# Adenylate Kinase and a Helical Minibinder: A Study in Side-Chain Edits

The target is adenylate kinase from a Nitrososphaeria archaeon.

Target sequence: MTVVRAVLIFGTPGVGKSEVGRIVAERLGLRLIELAELAGGEEADMRAVSARAGALLRRGGGVVVSHVPFKPRGLIPRRVVVLRRNPIELVEVLRSRGYDREKVRQNVEAELIDLVYVRTLEIYGPRRTVQIRVSGRTVEEVADLVLRALRGEIRSEEVDWIAELEADGLLERLLALL

Starting binder: MLRLLERLAGSGNDPTAELLAKLYESVEAHPGSAEELYDIFHRVFEALFRERSDDIEAYRQALEFIKDARREFARRAQ

Here is the predicted structure of the unmutated complex.
């Protein structure tokens, strides 16, 4: 019998990592760890952050949420989760947080080019990486999917925002807002 | 992508395919530094696009190029 003790949830700012991570942590009886709190809220040496996160996860387990994919030192989770959000929705979420136009653009561009997903694939490979769409789902539904992904019960969803927005006739409108 | 930048900064005709091929070769030649090159291109496009917001097609092409190049790099790193 294997108990899930280390959970990593990555995603662009505004995809809902903290809300989903909180529910996953509650259901697993684990603490929620915001990577930004380990880094002190500024750009940090990722080697030091990886070492500190690794120590916390080995000692007591946890759910780590981060917009920067990384590998905790001294352990390799069987699965890592990347949350994806429709970029049009992401604009609205980030604006509601008070981000200025430049910061909204940087984060929406990151989501459009799959930045967090691709960086996660580079670190963990396709068998360990599961991406899940949050758009059109409640936070509880997404948390359920995360738990199923951790158990190996679902496959990574396919996401290509640029192609999808082009097919819907919305890409030029989105890019003009950035 | 250097050719795309020339279009955004001034008038000129350049083959997008040739620029993409050169950028791809640069990423392939330095796999350990691809992330830095990628971030540099992203920041340069950001700066240039602010001055040329009416060139949405160039912006689209740049984003598609960066996405495709990064996915290919990740595949090869496996």

The structures were modelled, and every shift in binding described here is a computed prediction, not a laboratory measurement.

## R70→V

With R70→V, the binder was predicted to rank above the reference, which at this point was the starting design. Binder R70, on helix 4, had sat close to target R119, placing two positive charges near each other. V70 packed against target V118 instead, and the backbone of binder A34 gained a hydrogen bond to target E122. Relief from like charge, together with a new apolar contact, probably accounts for the gain. The edit was carried forward.

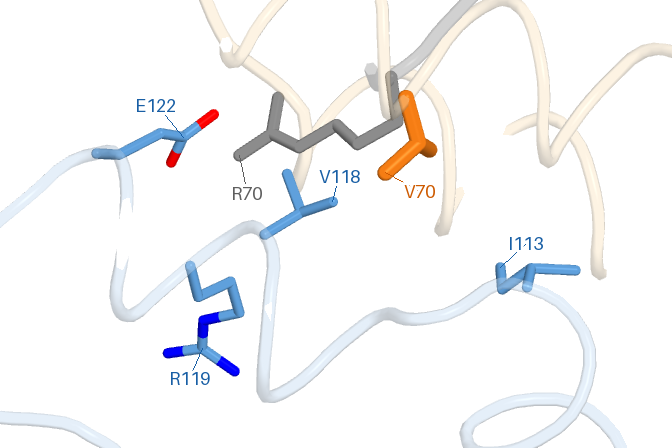
Close-up of R70→V, with the old side chain in gray, the new one in orange, and target residues I113, V118, R119 and E122 in blue. In every panel, a dashed line is a polar contact in that particular model; a bond that most other predictions lack is treated as absent in the text.

## K67→H

Candidate K67→H, scored against the target: a predicted gain in affinity. On helix 4, K67 had packed on target I113 and I162 and formed a salt bridge with D160. H67 kept both apolar contacts but exchanged the salt bridge for a hydrogen bond to target D114. Elsewhere, binder E35 and E46 gained salt bridges with target R119 and R105, while R71 lost its hydrogen bond to the backbone of V159. The exchange at position 67 does not by itself explain the improvement; the new charge pairs nearby may have contributed. H67 joined the reference.

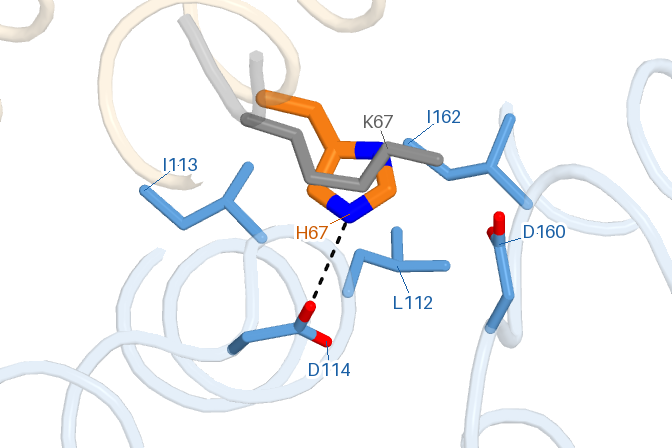
Close-up of K67→H beside target residues L112, I113, D114, D160 and I162.

## Y59→H

Given Y59→H, the binder was expected to bind the target worse. Y59, on helix 4, had combined a hydrogen bond to target E109 with packing on E109, L175 and L178. H59 kept the hydrogen bond but lost all of that packing. Binder F41 and F45 picked up contacts with target L115 and I113, evidently without making up the difference. The likely reason is that histidine's smaller, more polar ring suits the apolar side of this site less well than tyrosine's. The reference kept Y59.

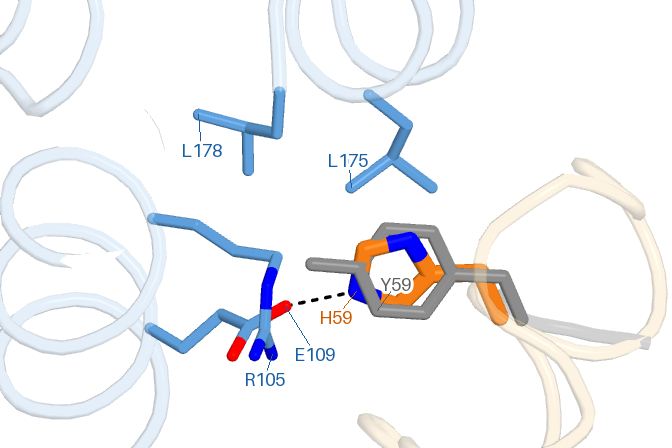
Close-up of Y59→H beside target residues R105, E109, L175 and L178.

## S33→N + L63→W + V70→F

Looking at S33→N + L63→W + V70→F, the predicted binding verdict was strongly unfavorable. In the loop before helix 3, S33 had made only slight contact with target R119 and E122, and N33 brushed E122 alone. On helix 4, W63 still packed on target L112 and L175 and reached L171 and L174, but it lost L63's contacts with I113 and I162. F70 kept V118 and added I113 and L115. Meanwhile, binder Y59 lost its hydrogen bond to E109. The two larger rings may have disturbed a closely fitted surface, though the edits came together and no single one can be blamed. None was kept.

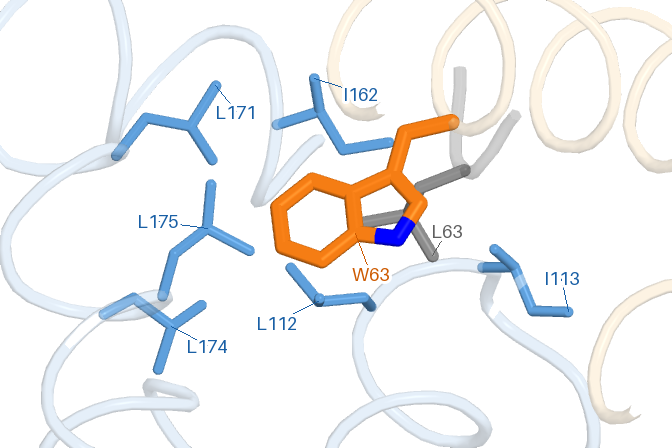
Close-up of L63→W beside target residues L112, I113, I162, L171, L174 and L175.

## E35→G + Y38→H + H67→R

It seemed that the E35→G + Y38→H + H67→R candidate would bind the target less strongly than the reference, by prediction. On helix 3, E35 had packed on target R119 and formed a salt bridge with it; G35 made no steady contact. Y38 had packed on A110, I113 and L115 and hydrogen-bonded to the backbone of Q106, whereas H38 kept only A110 and L115. R67 packed on I113, D114 and I162 and formed a salt bridge with D160. That new charge pair did not offset the rest, and the losses on helix 3 are a plausible cause, though the trial cannot separate the three edits. The reference stood.

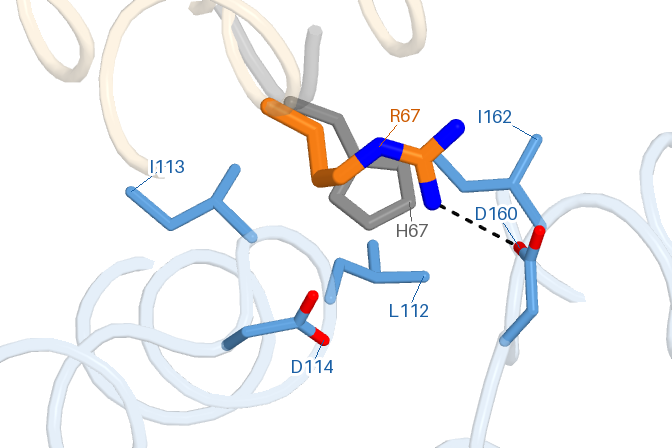
Close-up of H67→R beside target residues L112, I113, D114, D160 and I162.

## E46→V

With E46→V, the binder was predicted to rank alongside the reference. E46, on helix 3, had formed a salt bridge with target R105 while lying close to the like-charged E102. V46 merely packed on R105. Binder R50 also gained a hydrogen bond to the backbone of target L178. Losing an attraction and a repulsion together may have left little net change. The edit was not adopted, so E46 remained.

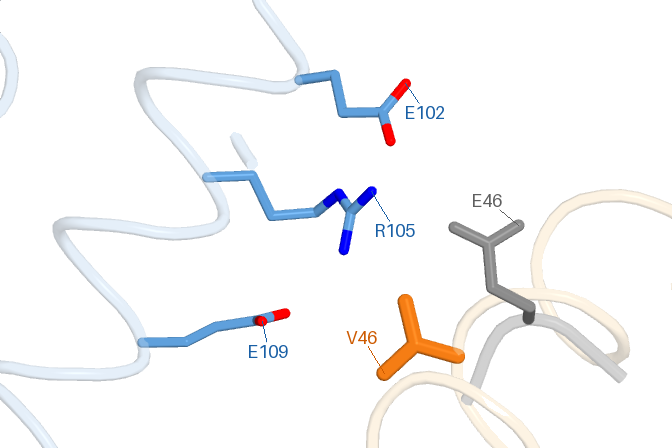
Close-up of E46→V beside target residues E102, R105 and E109.

## A77→L

Candidate A77→L, scored against the target: a predicted gain in affinity. Near the end of helix 4, A77 had packed on target L121; L77 kept that contact and added E122. Binder Y38 gained packing on V118 and a hydrogen bond to the backbone of I113, although E35 lost its salt bridge with R119. Leucine's larger apolar side chain probably covers L121 better than alanine's. L77 entered the reference.

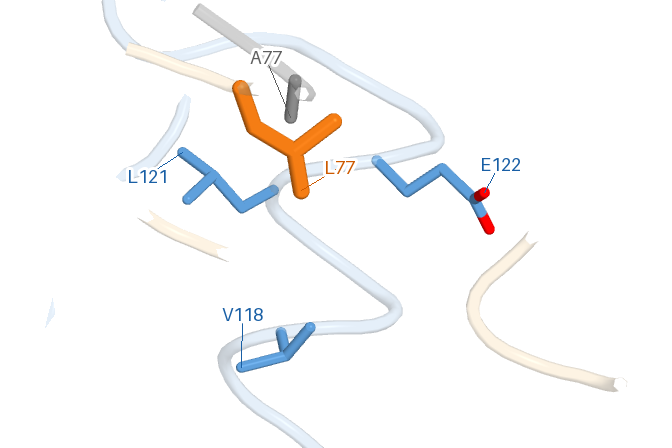
Close-up of A77→L beside target residues V118, L121 and E122.

## F41→D

Given F41→D, the binder was expected to bind the target far worse. F41, on helix 3, had packed on target I113. D41 still touched I113 but brought a negative charge close to target E109. Binder Y38 lost its packing on V118 and its hydrogen bond to the I113 backbone, and F45 lost I113. An acid set beside an acid, in place of an apolar ring, is the likely problem. The reference retained F41.

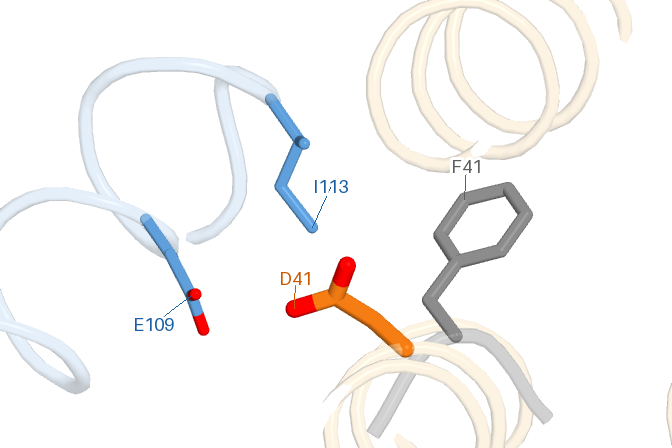
Close-up of F41→D beside target residues E109 and I113.

## Y38→F + F45→R + F49→E

Looking at Y38→F + F45→R + F49→E, the predicted binding verdict was favorable. All three positions lie on helix 3. F38 gave up the hydrogen bond to the I113 backbone and the contact with V118, but held I113 and L115 and added E109 and A110. F45 had packed on E109 and I113; R45 formed salt bridges with E102 and E109, despite lying near R105. F49 had packed on R105, with which E49 formed a salt bridge. Matching charges to this charged stretch of the target probably helped, though the edits were not tested apart. All three were carried forward.

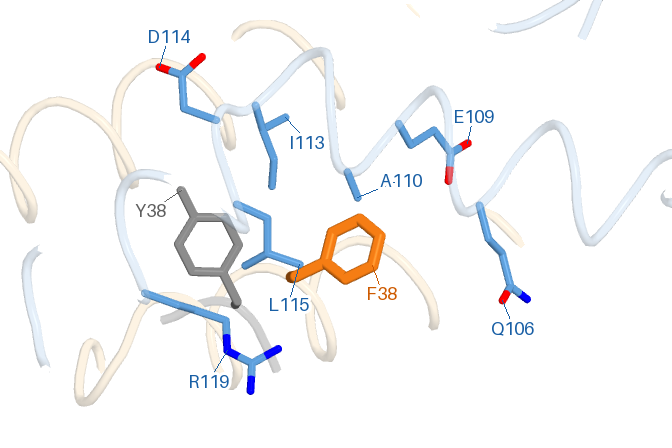
Close-up of Y38→F beside target residues Q106, E109, A110, I113, D114, L115 and R119.

## S33→Y

It seemed that the S33→Y candidate would bind the target much less strongly than the reference, by prediction. S33 had only brushed target E122, while Y33 packed on it. The backbone hydrogen bond from binder A34 to E122 disappeared, as did Y59's packing on L178. These changes look too modest to explain so large a drop, and the contacts leave its cause open. S33 stayed.

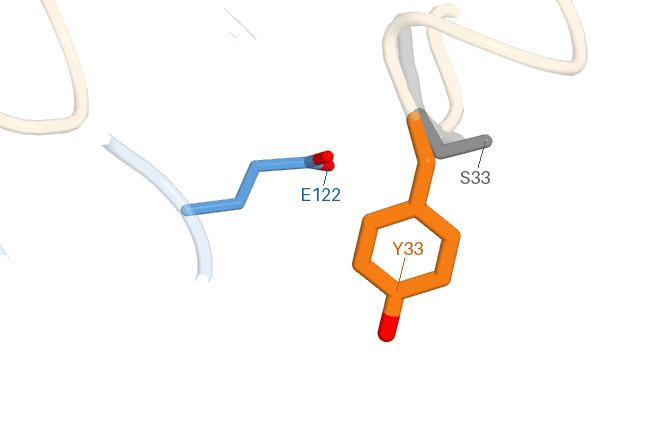
Close-up of S33→Y beside target residue E122.

## L5→R + A34→P + E64→V

With L5→R + A34→P + E64→V, the binder was predicted to rank above the reference. On helix 1, neither L5 nor R5 made steady contact with the target. At the start of helix 3, P34 kept A34's packing on V118 but lost the backbone hydrogen bond to E122. On helix 4, E64 had lain near the like-charged E166, whereas V64 lightly touched I162, E166 and L171. Binder E49 also gained a salt bridge with R101. Removing the repulsion at position 64 may have helped, but the edits arrived together and the credit cannot be divided. All three joined the reference.

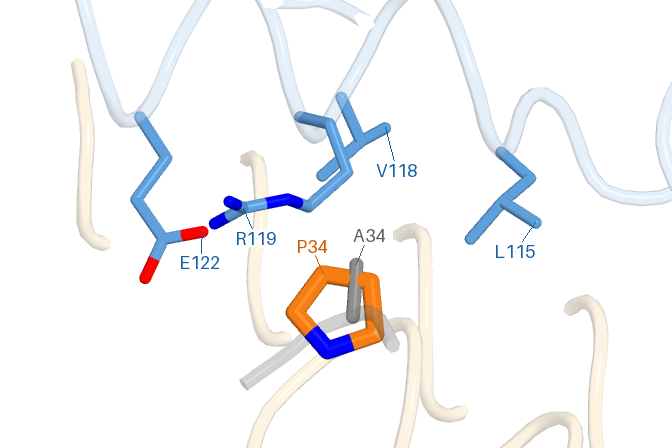
Close-up of A34→P beside target residues L115, V118, R119 and E122.

## F41→H

Candidate F41→H, scored against the target: a predicted loss in affinity. F41 now packed on target E109; H41 kept that packing and added a hydrogen bond to the same residue. However, neighboring binder H42 lost its own hydrogen bond to E109 and its packing on Q106. The new polar contact may therefore have come at the expense of an existing one. F41 was retained.

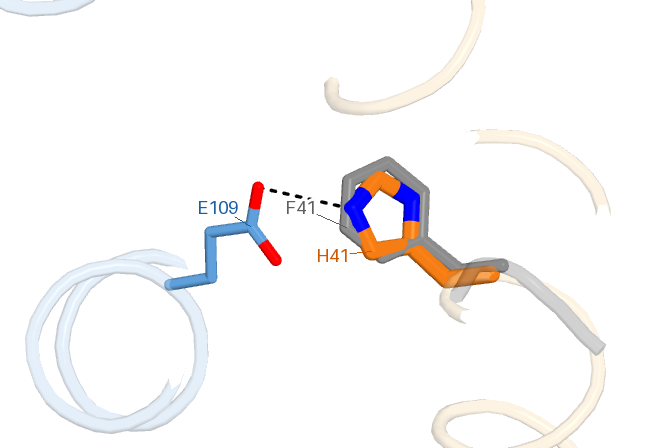
Close-up of F41→H beside target residue E109.

## F41→H + R45→M + Q78→S

Given F41→H + R45→M + Q78→S, the binder was expected to bind the target far worse. H41 again packed on and hydrogen-bonded to E109. M45 only grazed R105 and E109, forfeiting R45's salt bridges with E102 and E109. At the C-terminal end, Q78 had lightly touched Y117, L121 and P126; S78 touched only P126. Binder E49 also lost its salt bridge with R101. The missing charge pairs probably deepened the loss, though the individual shares remain unknown. The reference was unchanged.

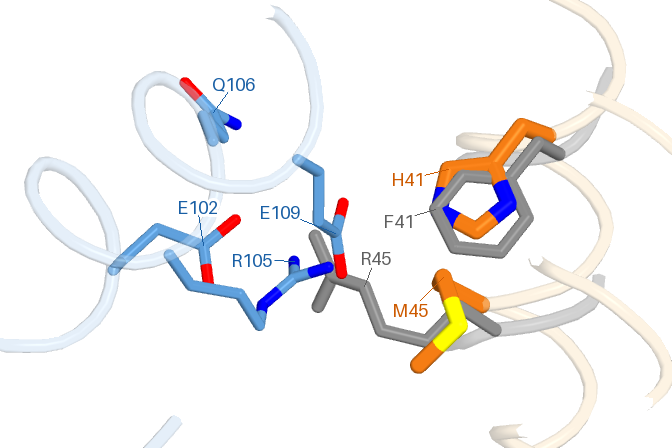
Close-up of R45→M and F41→H beside target residues E102, R105, Q106 and E109.

## F41→H + H42→N + R45→I

Looking at F41→H + H42→N + R45→I, the predicted binding verdict was strongly unfavorable. H41 hydrogen-bonded to E109 but no longer packed on it. N42 only skimmed R105, Q106 and E109, where H42 had packed on Q106 and hydrogen-bonded to E109. I45 barely met R105 and lost both salt bridges. An uncharged side chain at position 45 cannot pair with the target's acids, a likely part of the loss. None of these edits was kept.

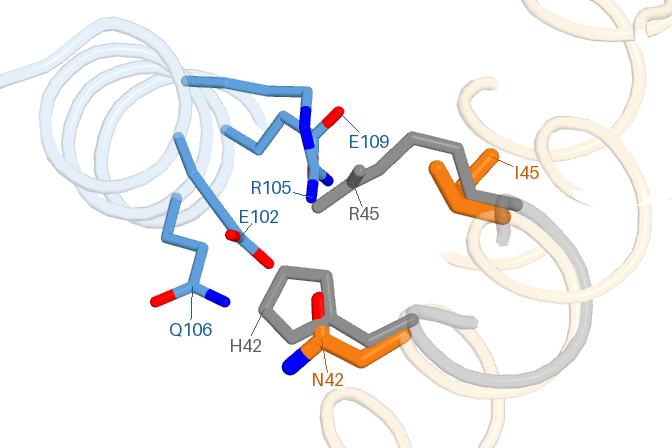
Close-up of R45→I and H42→N beside target residues E102, R105, Q106 and E109.

## R60→A

It seemed that the R60→A candidate would bind the target about as strongly as the reference, by prediction. R60, on helix 4, had formed salt bridges with target E166 and E172 and packed on L171, E172 and L175. A60 left only faint contacts with the latter three. Binder L63 gained packing on L112 and I113, which may have compensated. The reference kept R60.

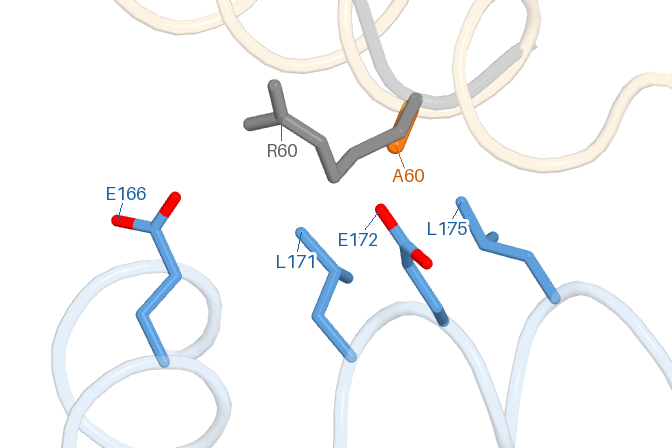
Close-up of R60→A beside target residues E166, L171, E172 and L175.

## The Final Design

The overall best was the candidate that added L5→R + A34→P + E64→V to the earlier accepted edits: R70→V, K67→H, A77→L and Y38→F + F45→R + F49→E. It was predicted to bind far better than the starting design.

Final binder: MLRLRERLAGSGNDPTAELLAKLYESVEAHPGSPEELFDIFHRVREALERERSDDIEAYRQALVFIHDAVREFARRLQ

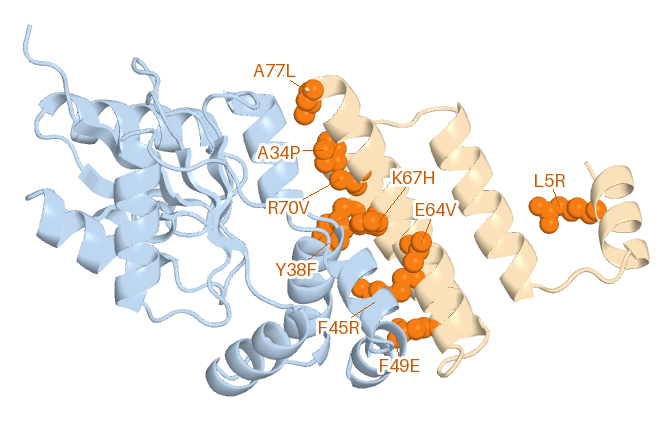
The whole final complex, with the target in pale blue, the binder in pale orange, and the side chains that differ from the start shown as orange spheres.

## What This Target Wants from a Binder

The predictions favor two helices with different duties. Helix 3 faces a charged stretch of the target and should answer it in kind: a basic residue at 45 for E102 and E109, and probably acids at 35 and 49 for R119, R101 and R105. Position 41 favors phenylalanine; aspartate was predicted to be much worse and histidine worse. An aromatic residue also appears to suit position 38, although its edits were never isolated.

Helix 4 favors apolar side chains at 70 and 77, facing V118 and L121, and tyrosine at 59, where packing matters as well as the hydrogen bond to E109. Histidine improved on lysine at 67, for reasons the contacts leave unclear. Leucine at 63 looks preferable to tryptophan, but that comparison was tangled with other edits.

Positions 46 and 60 seem tolerant, at least of the single replacements tried. The predictions advise against a tyrosine at 33, acids near E109, and arginine at 70 beside R119.